# Reshaping a minibinder's interface with PhnB

The target is the PhnB protein from Actinomycetes.

Target sequence: MEFVTELIPRLVVADGAAAVAFYQRALGASEGKRYTDDDGRIVHTELTIGSSRIHLKDEDGGDRAPTSLGGTPVIMHLGVTDADLAAKALVDAGASVVFPVSDHGYGMKDGRFADPYGHLWIVSEPIVES

Starting binder sequence: SPPPKVIRIPSKLVALIADVNADQSGLDAKIEAIAAETMKAVADAARPSDTQAQLNDDLMSLGMVLAQNYFKDPKAAAKLHKRLEEEVRKQ

Predicted structure:
Amino acid sequence: MEFVTELIPRLVVADGAAAVAFYQRALGASEGKRYTDDDGRIVHTELTIGSSRIHLKDEDGGDRAPTSLGGTPVIMHLGVTDADLAAKALVDAGASVVFPVSDHGYGMKDGRFADPYGHLWIVSEPIVES
Amino acid sequence: SPPPKVIRIPSKLVALIADVNADQSGLDAKIEAIAAETMKAVADAARPSDTQAQLNDDLMSLGMVLAQNYFKDPKAAAKLHKRLEEEVRKQ
């Protein structure tokens, strides 16, 4: 599609400042300008993760976090150079394992994780055939 | 590298936009008040090392964040955008 120039997910969380710190620790995220309300809640910020970006905000009356909704239908896919290292970084930062990293027999080594803010992540590393 | 800039959106500014969303009578005057508070929020976040170009970018970026997150009517948000563009051109 020529007219779409970028797709940027906007993640809603119950504790924006804590979530940013988590994504910085877990995924090496780099934060751009942070826009807050008077209570310090994040209205908008941008996190760069590798060559991609996400937006992030605190939940409000209209936009609800997965922890408030009881789940999310979205699973973010992280292409990584080392799935075991990425998994360790996520867990060390506070994520839980939904499905451990393993070679599933379809050319990828991947695992699935839930972060403390209720968002879901797959880490995926291509298996290079010898 | 320096910590990311934090721009605070004051409750007064949010309330002014909420008033526009509820009632667009006197829209030009309301947009003028919103623009003034927007400029103040950028000034309050300014660092001594900021150039005028950086401050202009912060103003237009804040206006976009307000439009996307607080305005219900895109036409009202567009009036704010135009007013902020006028301010940038004065610089």
């Amino acid at each position: 599609m020529e007219f779409v120039t970028e797709l940027i997910p906007r993640l809603v969380v119950a504790d924006g400042a804590a979530a940013v710190a988590f994504y910085q620790r877990a995924l090496g995220a780099s934060e751009g300008k942070r826009y807050t309300d008077d209570d310090g809640r994040i209205v908008h910020t941008e996190l760069t993760i590798g060559s991609s970006r996400i937006h992030l905000k605190d939940e409000d009356g209209g936009d609800r976090a997965p922890t408030s909704l009881g789940g999310t239908p979205v699973i973010m896919h992280l292409g990584v150079t080392d799935a075991d290292l990425a998994a360790k970084a996520l867990v060390d930062a506070g994520a839980s394992v939904v499905f451990p990293v393993s070679d599933h027999g379809y050319g990828m080594k991947d695992g699935r994780f839930a972060d403390p803010y209720g968002h879901l992540w797959i880490v995926s590393e291509p298996i290079v055939e010898s | 590298s320096p910590p990311p800039k934090v721009i605070r959106i004051p409750s007064k500014l949010v309330a002014l936009i909420a008033d526009v969303n509820a009632d667009q009578s006197g829209l030009d005057a309301k947009i003028e008040a919103i623009a003034a508070e927007t400029m103040k929020a950028v000034a309050d976040a300014a660092r001594p090392s900021d150039t005028q170009a950086q401050l202009n970018d912060d103003l237009m970026s804040l206006g976009m964040v307000l439009a996307q997150n607080y305005f219900k009517d895109p036409k009202a948000a567009a009036k704010l955008h135009k007013r902020l563009e006028e301010e940038v051109r004065k610089q």

Everything said here about structures and binding comes from computed predictions, not from measurements.

## The binder's strand and the target's Thr36

The first candidate puts glutamine in place of the binder's Arg8 and alanine in place of Ile9. It is far less likely to bind, by the model, than the starting design, which serves as the reference. In the reference, Arg8 forms a salt bridge with the target's Asp38, while Ile9 shares a backbone hydrogen bond with target Thr36 and rests against target Val43. The candidate cannot be placed reliably on the target, perhaps because it gives up both a charge and hydrophobic bulk.

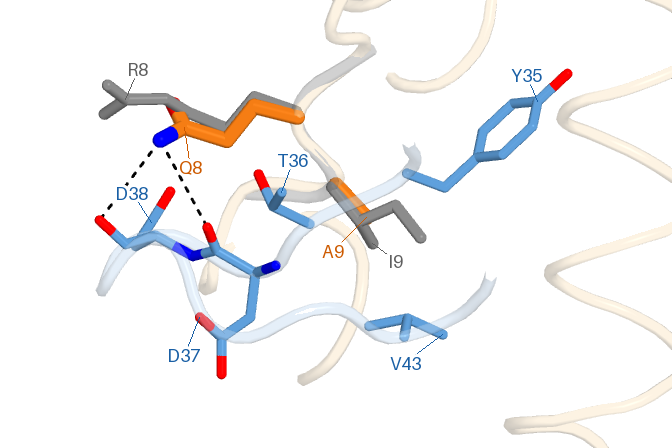
Glutamine in place of Arg8 and alanine in place of Ile9, with old side chains gray, new ones orange, and target residues, including Thr36, Asp38 and Val43, blue. Dashes in these pictures mark polar contacts in a single prediction; the text counts only contacts that most of the models share.

Alanine in place of Ile9 comes next with tyrosine in place of Leu62, and the predicted loss is large. Leu62, on the binder's third helix, lies against the target's Tyr35, where a larger, more polar side chain may fit poorly. No dependable complex emerges, even though Arg8 is intact.

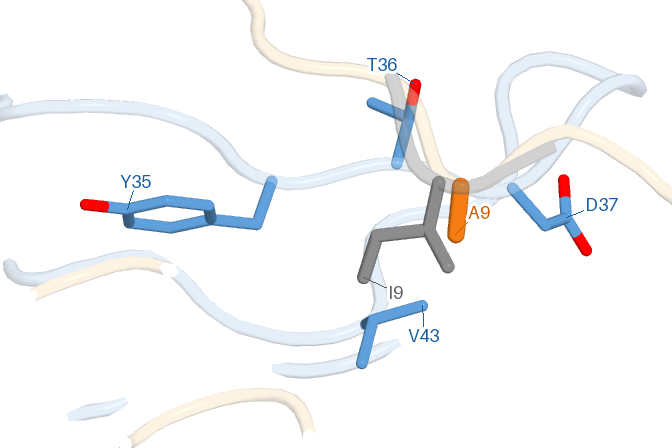
Alanine in place of Ile9, near the target's Tyr35, Thr36 and Val43.

With threonine in place of Arg8 and asparagine in place of Ile9, the binder underperforms badly in silico. Its position on the target is uncertain, so only the old contacts offer clues: threonine cannot form the salt bridge to target Asp38, and polar asparagine seems a poor partner for target Val43.

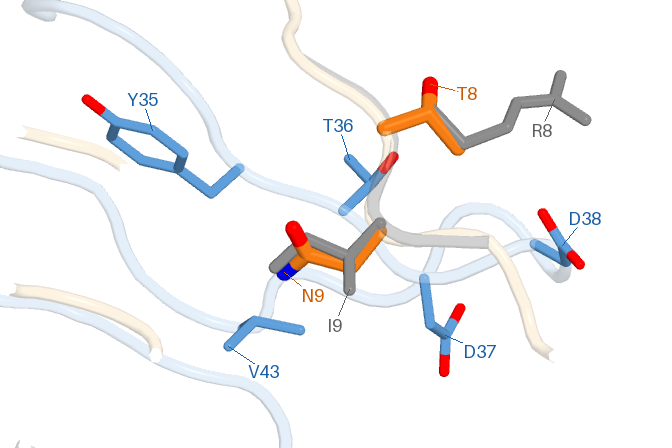
Threonine in place of Arg8 and asparagine in place of Ile9, overlaid on the reference pose beside target Thr36, Asp38 and Val43.

## The helices and the strand beside them

Glutamate in place of both Asp58 and Leu62 reduces predicted binding. In the reference, Asp58 pairs with the target's Lys33 and Leu62 covers part of target Tyr35. The model settles on no clear arrangement for the candidate. Putting a charge against an aromatic ring looks costlier than lengthening an acid, but the two effects cannot be separated.

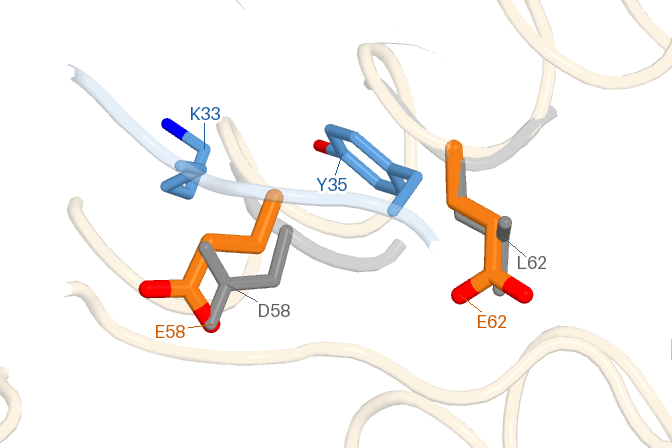
Glutamate in place of Asp58 and Leu62, with the target's Lys33 and Tyr35.

Glutamate in place of Asp44, together with glycine in place of His81, brings a large predicted gain. These positions lie on the binder's second and fourth helices, and neither keeps a contact with the target before or after. An effect on how the helices settle is possible, but the contacts do not explain the result. This candidate becomes the reference, and both changes carry forward.

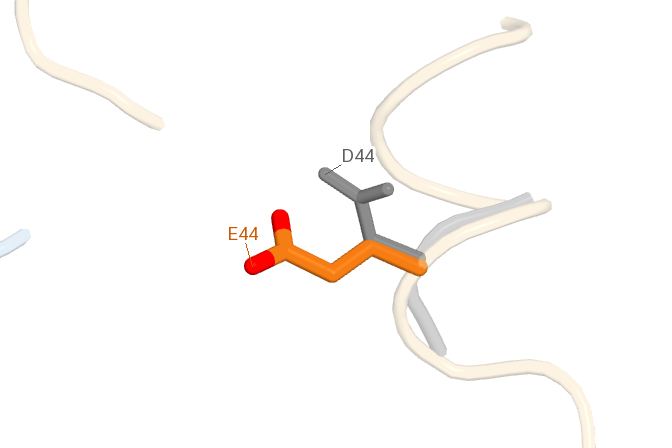
Glutamate in place of Asp44, with no target residue near enough to draw.

The next candidate has asparagine in place of Ile9 and tryptophan in place of Asp58, a pairing predicted to be very harmful. It yields no trustworthy bound structure. The changes remove the hydrophobic partner of target Val43 and an acidic partner of target Lys33, and either could account for the loss.

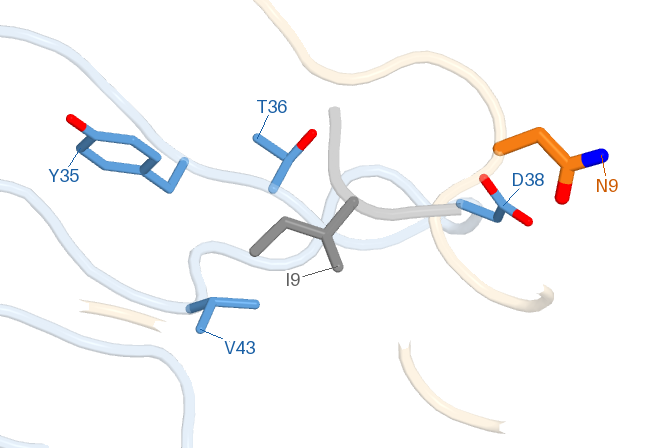
Asparagine in place of Ile9, overlaid on the reference pose near target Tyr35, Thr36 and Val43.

Phenylalanine in place of Leu62 and leucine in place of Tyr70 make the binder less likely to bind, by the model. Phe62 still meets the target's Tyr35, but Leu70 does not maintain the contact that tyrosine makes with target Val43. That missing contact may be the cause, or the rigid ring at position 62 may fit less well than leucine.

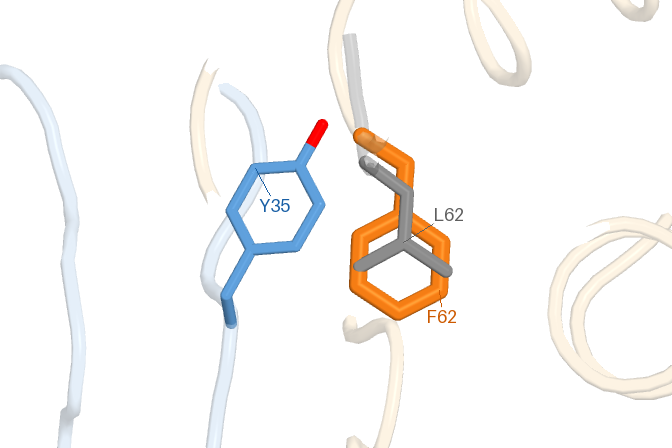
Phenylalanine in place of Leu62, beside the target's Tyr35.

Predicted binding falls sharply with tyrosine in place of Ile7 and threonine in place of Ile9.

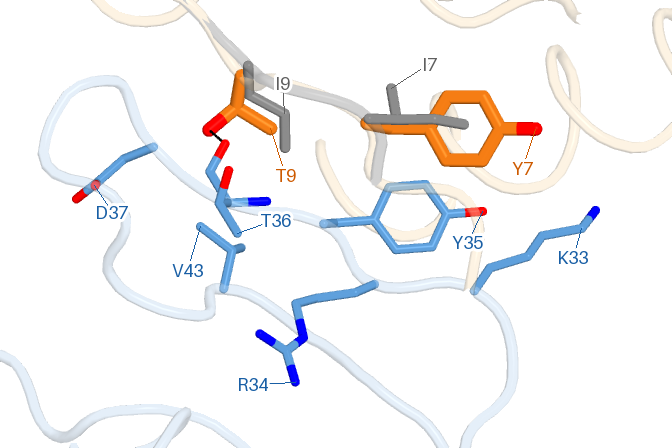
Tyrosine in place of Ile7 and threonine in place of Ile9, with target Arg34, Tyr35, Thr36 and Val43.

## Opposite the target's Arg34 and Asp38

Aspartate in place of Val6, combined with leucine in place of Tyr70, gives a large predicted loss. Val6 leans on the target's Arg34. Asp6 keeps that contact and adds packing and a hydrogen bond with target Thr36, while position 70 again loses target Val43. Aspartate favors strand geometry much less than valine does, which may outweigh its new hydrogen bond.

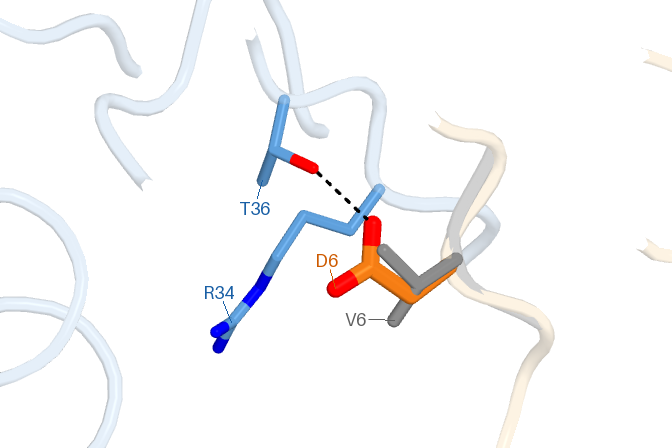
Aspartate in place of Val6, beside the target's Arg34 and Thr36.

A candidate with glutamine in place of Val6 and tyrosine in place of Ser11 underperforms in silico. Gln6 still touches target Arg34. Ser11, on the binder's first helix, hydrogen-bonds to target Asp38 through both backbone and side chain. Tyr11 keeps the backbone bond, spreads across target Asp37, Asp38 and Asp39, and bonds to Asp39. The broader contact may not make up for serine's compact fit, though Gln6 could also be responsible.

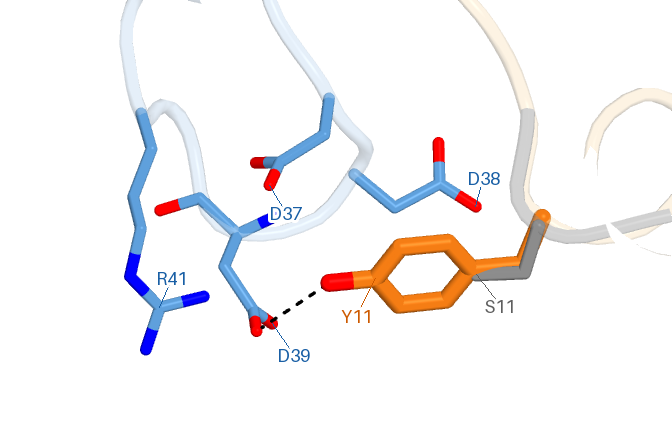
Tyrosine in place of Ser11, with the target's Asp37, Asp38, Asp39 and Arg41.

## From the binder's periphery to the target's Val43

Serine in place of Arg47 and glutamate in place of Met64 are together predicted to be helpful. Position 47 is in a binder loop and position 64 on the third helix, and neither engages the target consistently in either design. The binder becomes more negative overall, but the contacts offer no explanation for the gain. Both changes join the reference.

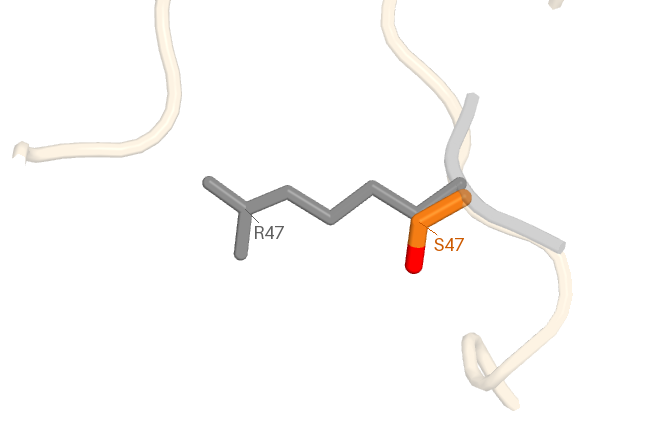
Serine in place of Arg47, with no target residue close enough to show.

Glutamate in place of Gln24 and serine in place of Gln54 leave predicted binding about unchanged. Position 24, in a loop, has no lasting contact with the target. Gln54 only grazes target Lys33, and serine gives up that touch at no apparent cost. The reference stays as it is.

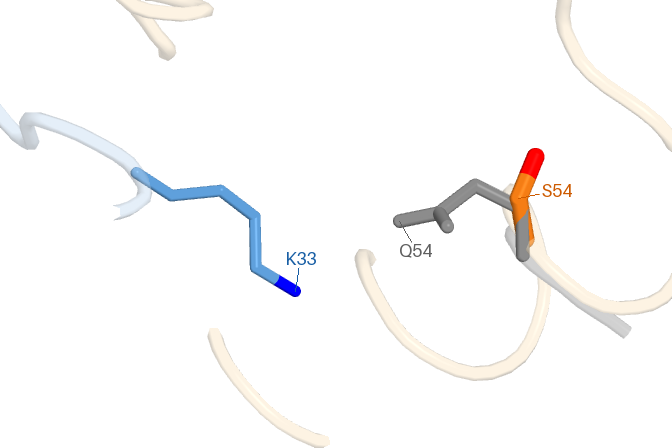
Serine in place of Gln54, near the target's Lys33.

Glutamate in place of both Gln52 and Gln54 is predicted to be harmless, with no clear benefit. Neither new acid on the third helix forms a stable contact, even with target Lys33 near position 54. An opposite charge nearby does not guarantee a salt bridge, and these changes are not kept.

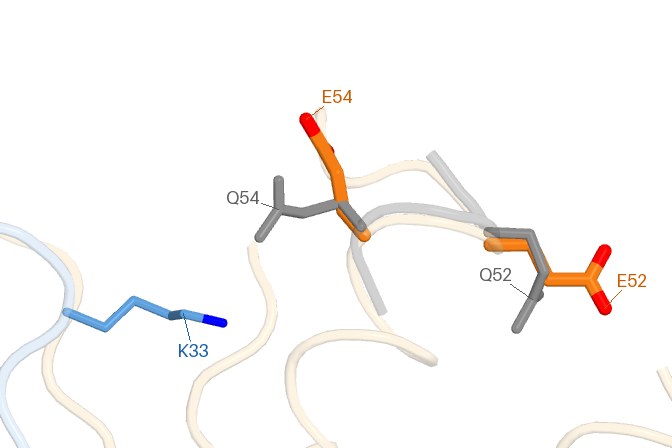
Glutamate in place of Gln52 and Gln54, with the target's Lys33.

Tyrosine in place of Arg8 and arginine in place of Ile9 greatly reduce predicted binding. The model finds no convincing placement. Tyrosine lacks the charge that pairs with target Asp38, and arginine brings a long, charged side chain to the spot beside hydrophobic target Val43. Moving the positive charge along by one residue does not appear to preserve its role.

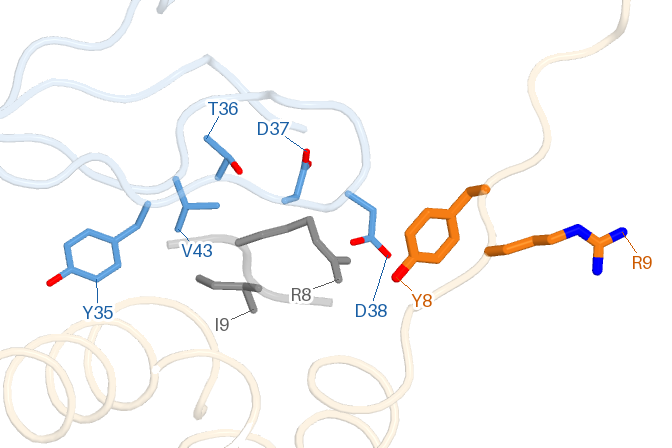
Tyrosine in place of Arg8 and arginine in place of Ile9, overlaid on the reference pose near target Thr36, Asp38 and Val43.

With leucine in place of Asn69 and alanine in place of Lys82, the candidate outperforms the reference in silico. Asn69 hydrogen-bonds to the target's Arg10 and touches its Val43, and leucine keeps only the Val43 contact. Nearby, the binder's Ile9 shifts its packing from Val43 to target Tyr35, and the binder's Tyr70 also leaves Val43. Leucine may be a better match for this hydrophobic spot, although Ala82, which has no regular target contact, could contribute indirectly. This candidate is the new reference.

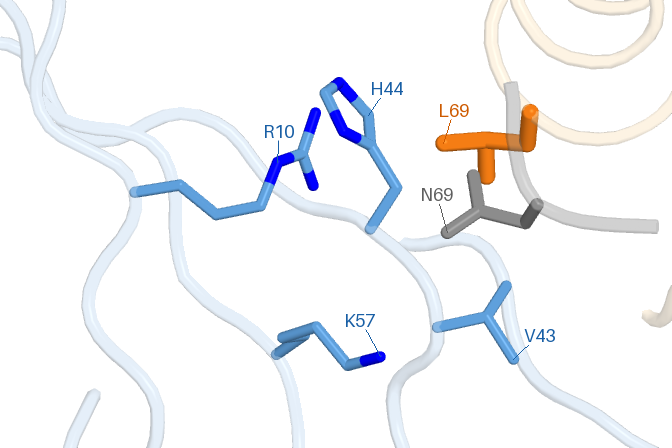
Leucine in place of Asn69, among the target's Arg10, Val43, His44 and Lys57.

## Around the target's Lys33

Lysine in place of Pro4 and isoleucine in place of Asp58 are predicted to be strongly harmful. Pro4 sits against target Glu31, whereas Lys4 touches target Gly32 and bonds to its backbone. The binder's Pro3 picks up target Glu31 and Arg34, its Ile7 reaches target Lys33, and its Val6 loses target Arg34. Isoleucine drops the salt bridge from position 58 to Lys33, a plausible cost that the rearranged contacts do not seem to repay.

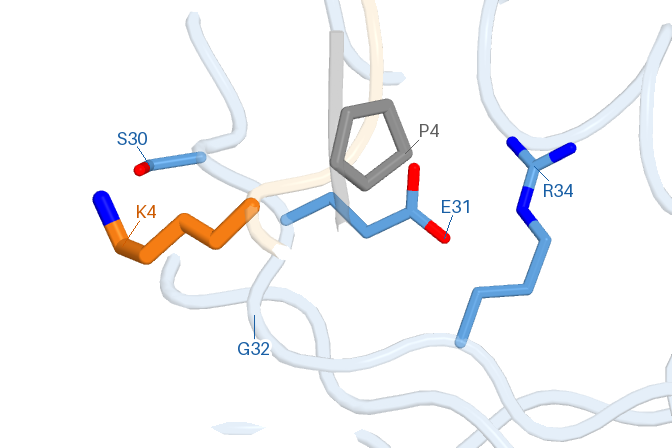
Lysine in place of Pro4, near the target's Glu31, Gly32 and Arg34.

Glutamate in place of Asp57, with asparagine back in place of Leu69, produces a large predicted loss. Asp57 holds target Lys33 through a salt bridge and a backbone hydrogen bond, while the longer Glu57 hardly meets it, suggesting that geometry matters as well as charge. Asn69 regains its bond to target Arg10, and the binder's Ile9 and Tyr70 return to target Val43, with Ile9 leaving target Tyr35. Both changes may share in the loss.

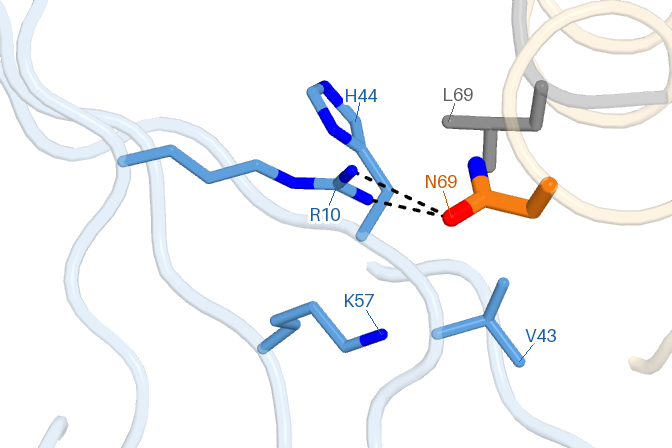
Asparagine in place of Leu69, among the target's Arg10, Val43, His44 and Lys57.

Aspartate in place of Lys5 and asparagine in place of Ser11 make binding much less likely, by the model. Asp5 retains the backbone bond to target Arg34 and forms a salt bridge with target Lys33, but the binder's Asp57 loses its own bridge to that lysine. The new acid may simply compete for the same partner. Asn11 preserves the hydrogen bonds to target Asp38 and also presses against it, so crowding there is another possibility.

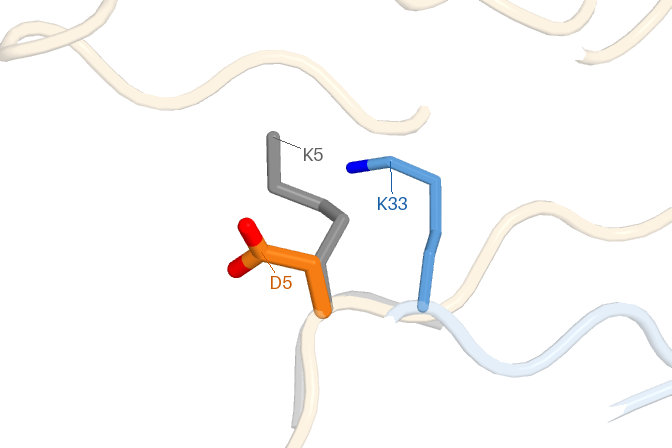
Aspartate in place of Lys5, beside the target's Lys33.

Given phenylalanine in place of Lys5 and glutamate in place of Ser61, the binder underperforms in silico. Phe5 keeps the backbone bond to target Arg34 and lies against target Lys33. Glu61 trades serine's hydrogen bond and close packing with Lys33 for a salt bridge. The binder's Pro4 also moves from target Glu31 to Arg34, and its Val6 gains target Thr36. With Asp57 and Asp58 of the binder already at Lys33, another acid may add more repulsion than attraction.

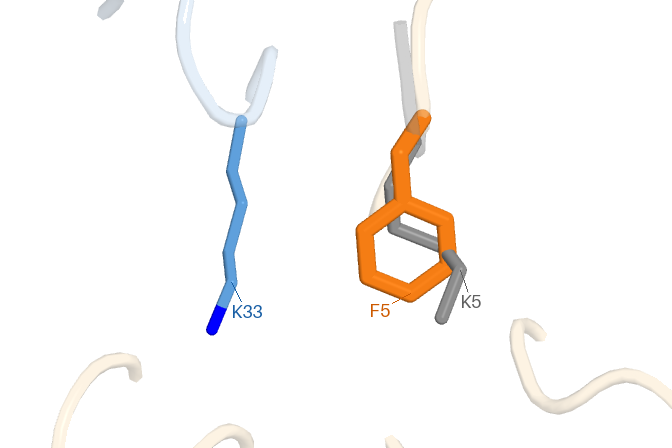
Phenylalanine in place of Lys5, beside the target's Lys33.

## The interface as a whole

The best design carries glutamate in place of Asp44 and Met64, serine in place of Arg47, leucine in place of Asn69, glycine in place of His81 and alanine in place of Lys82. Its predicted binding is much improved over the start, and its interface is modelled with confidence.

Final binder sequence: SPPPKVIRIPSKLVALIADVNADQSGLDAKIEAIAAETMKAVAEAASPSDTQAQLNDDLMSLGEVLAQLYFKDPKAAAKLGARLEEEVRKQ

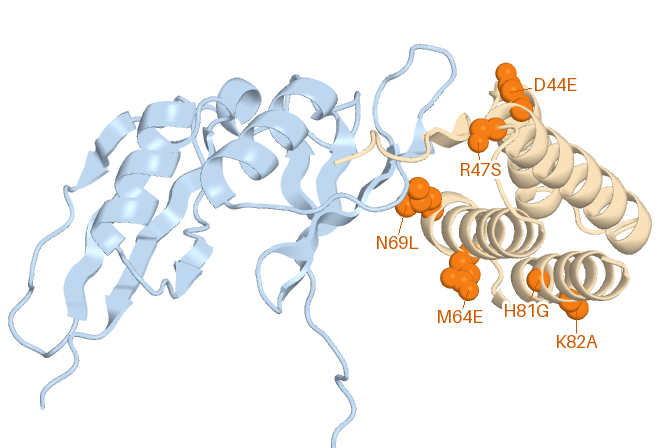
The final complex, with the target pale blue, the binder pale orange, and side chains that differ from the start as orange spheres.

The predictions favor a binder whose backbone, at positions 5, 7 and 9, pairs with the target's strand at Arg34 and Thr36. Branched hydrophobic side chains appear to suit this stretch, with Val6 against target Arg34 and both Ile7 and Ile9 against target Tyr35. Every candidate that replaces Ile9 suffers a large predicted loss and lacks a reliable bound structure, though each carries a second change. That includes the Tyr7 and Thr9 candidate, in which threonine keeps the branching but adds polarity and tyrosine may crowd target Tyr35. On the third helix, the favored set is Leu62 against target Tyr35, Val65 against target Tyr35 and His44, and Leu69 against target Val43.

Around this core, the model prefers arginine at position 8 and a small serine at position 11 for the target's Asp38, and the short side chains of Asp57, Asp58 and Ser61 for its Lys33. The predictions argue against polar or bulkier residues in the hydrophobic core, extra acids around Lys33, and judging a change by its added contacts alone. Since Leu69 is the only retained change that steadily touches the target, they also favor preserving the existing contacts while exploring positions away from the interface.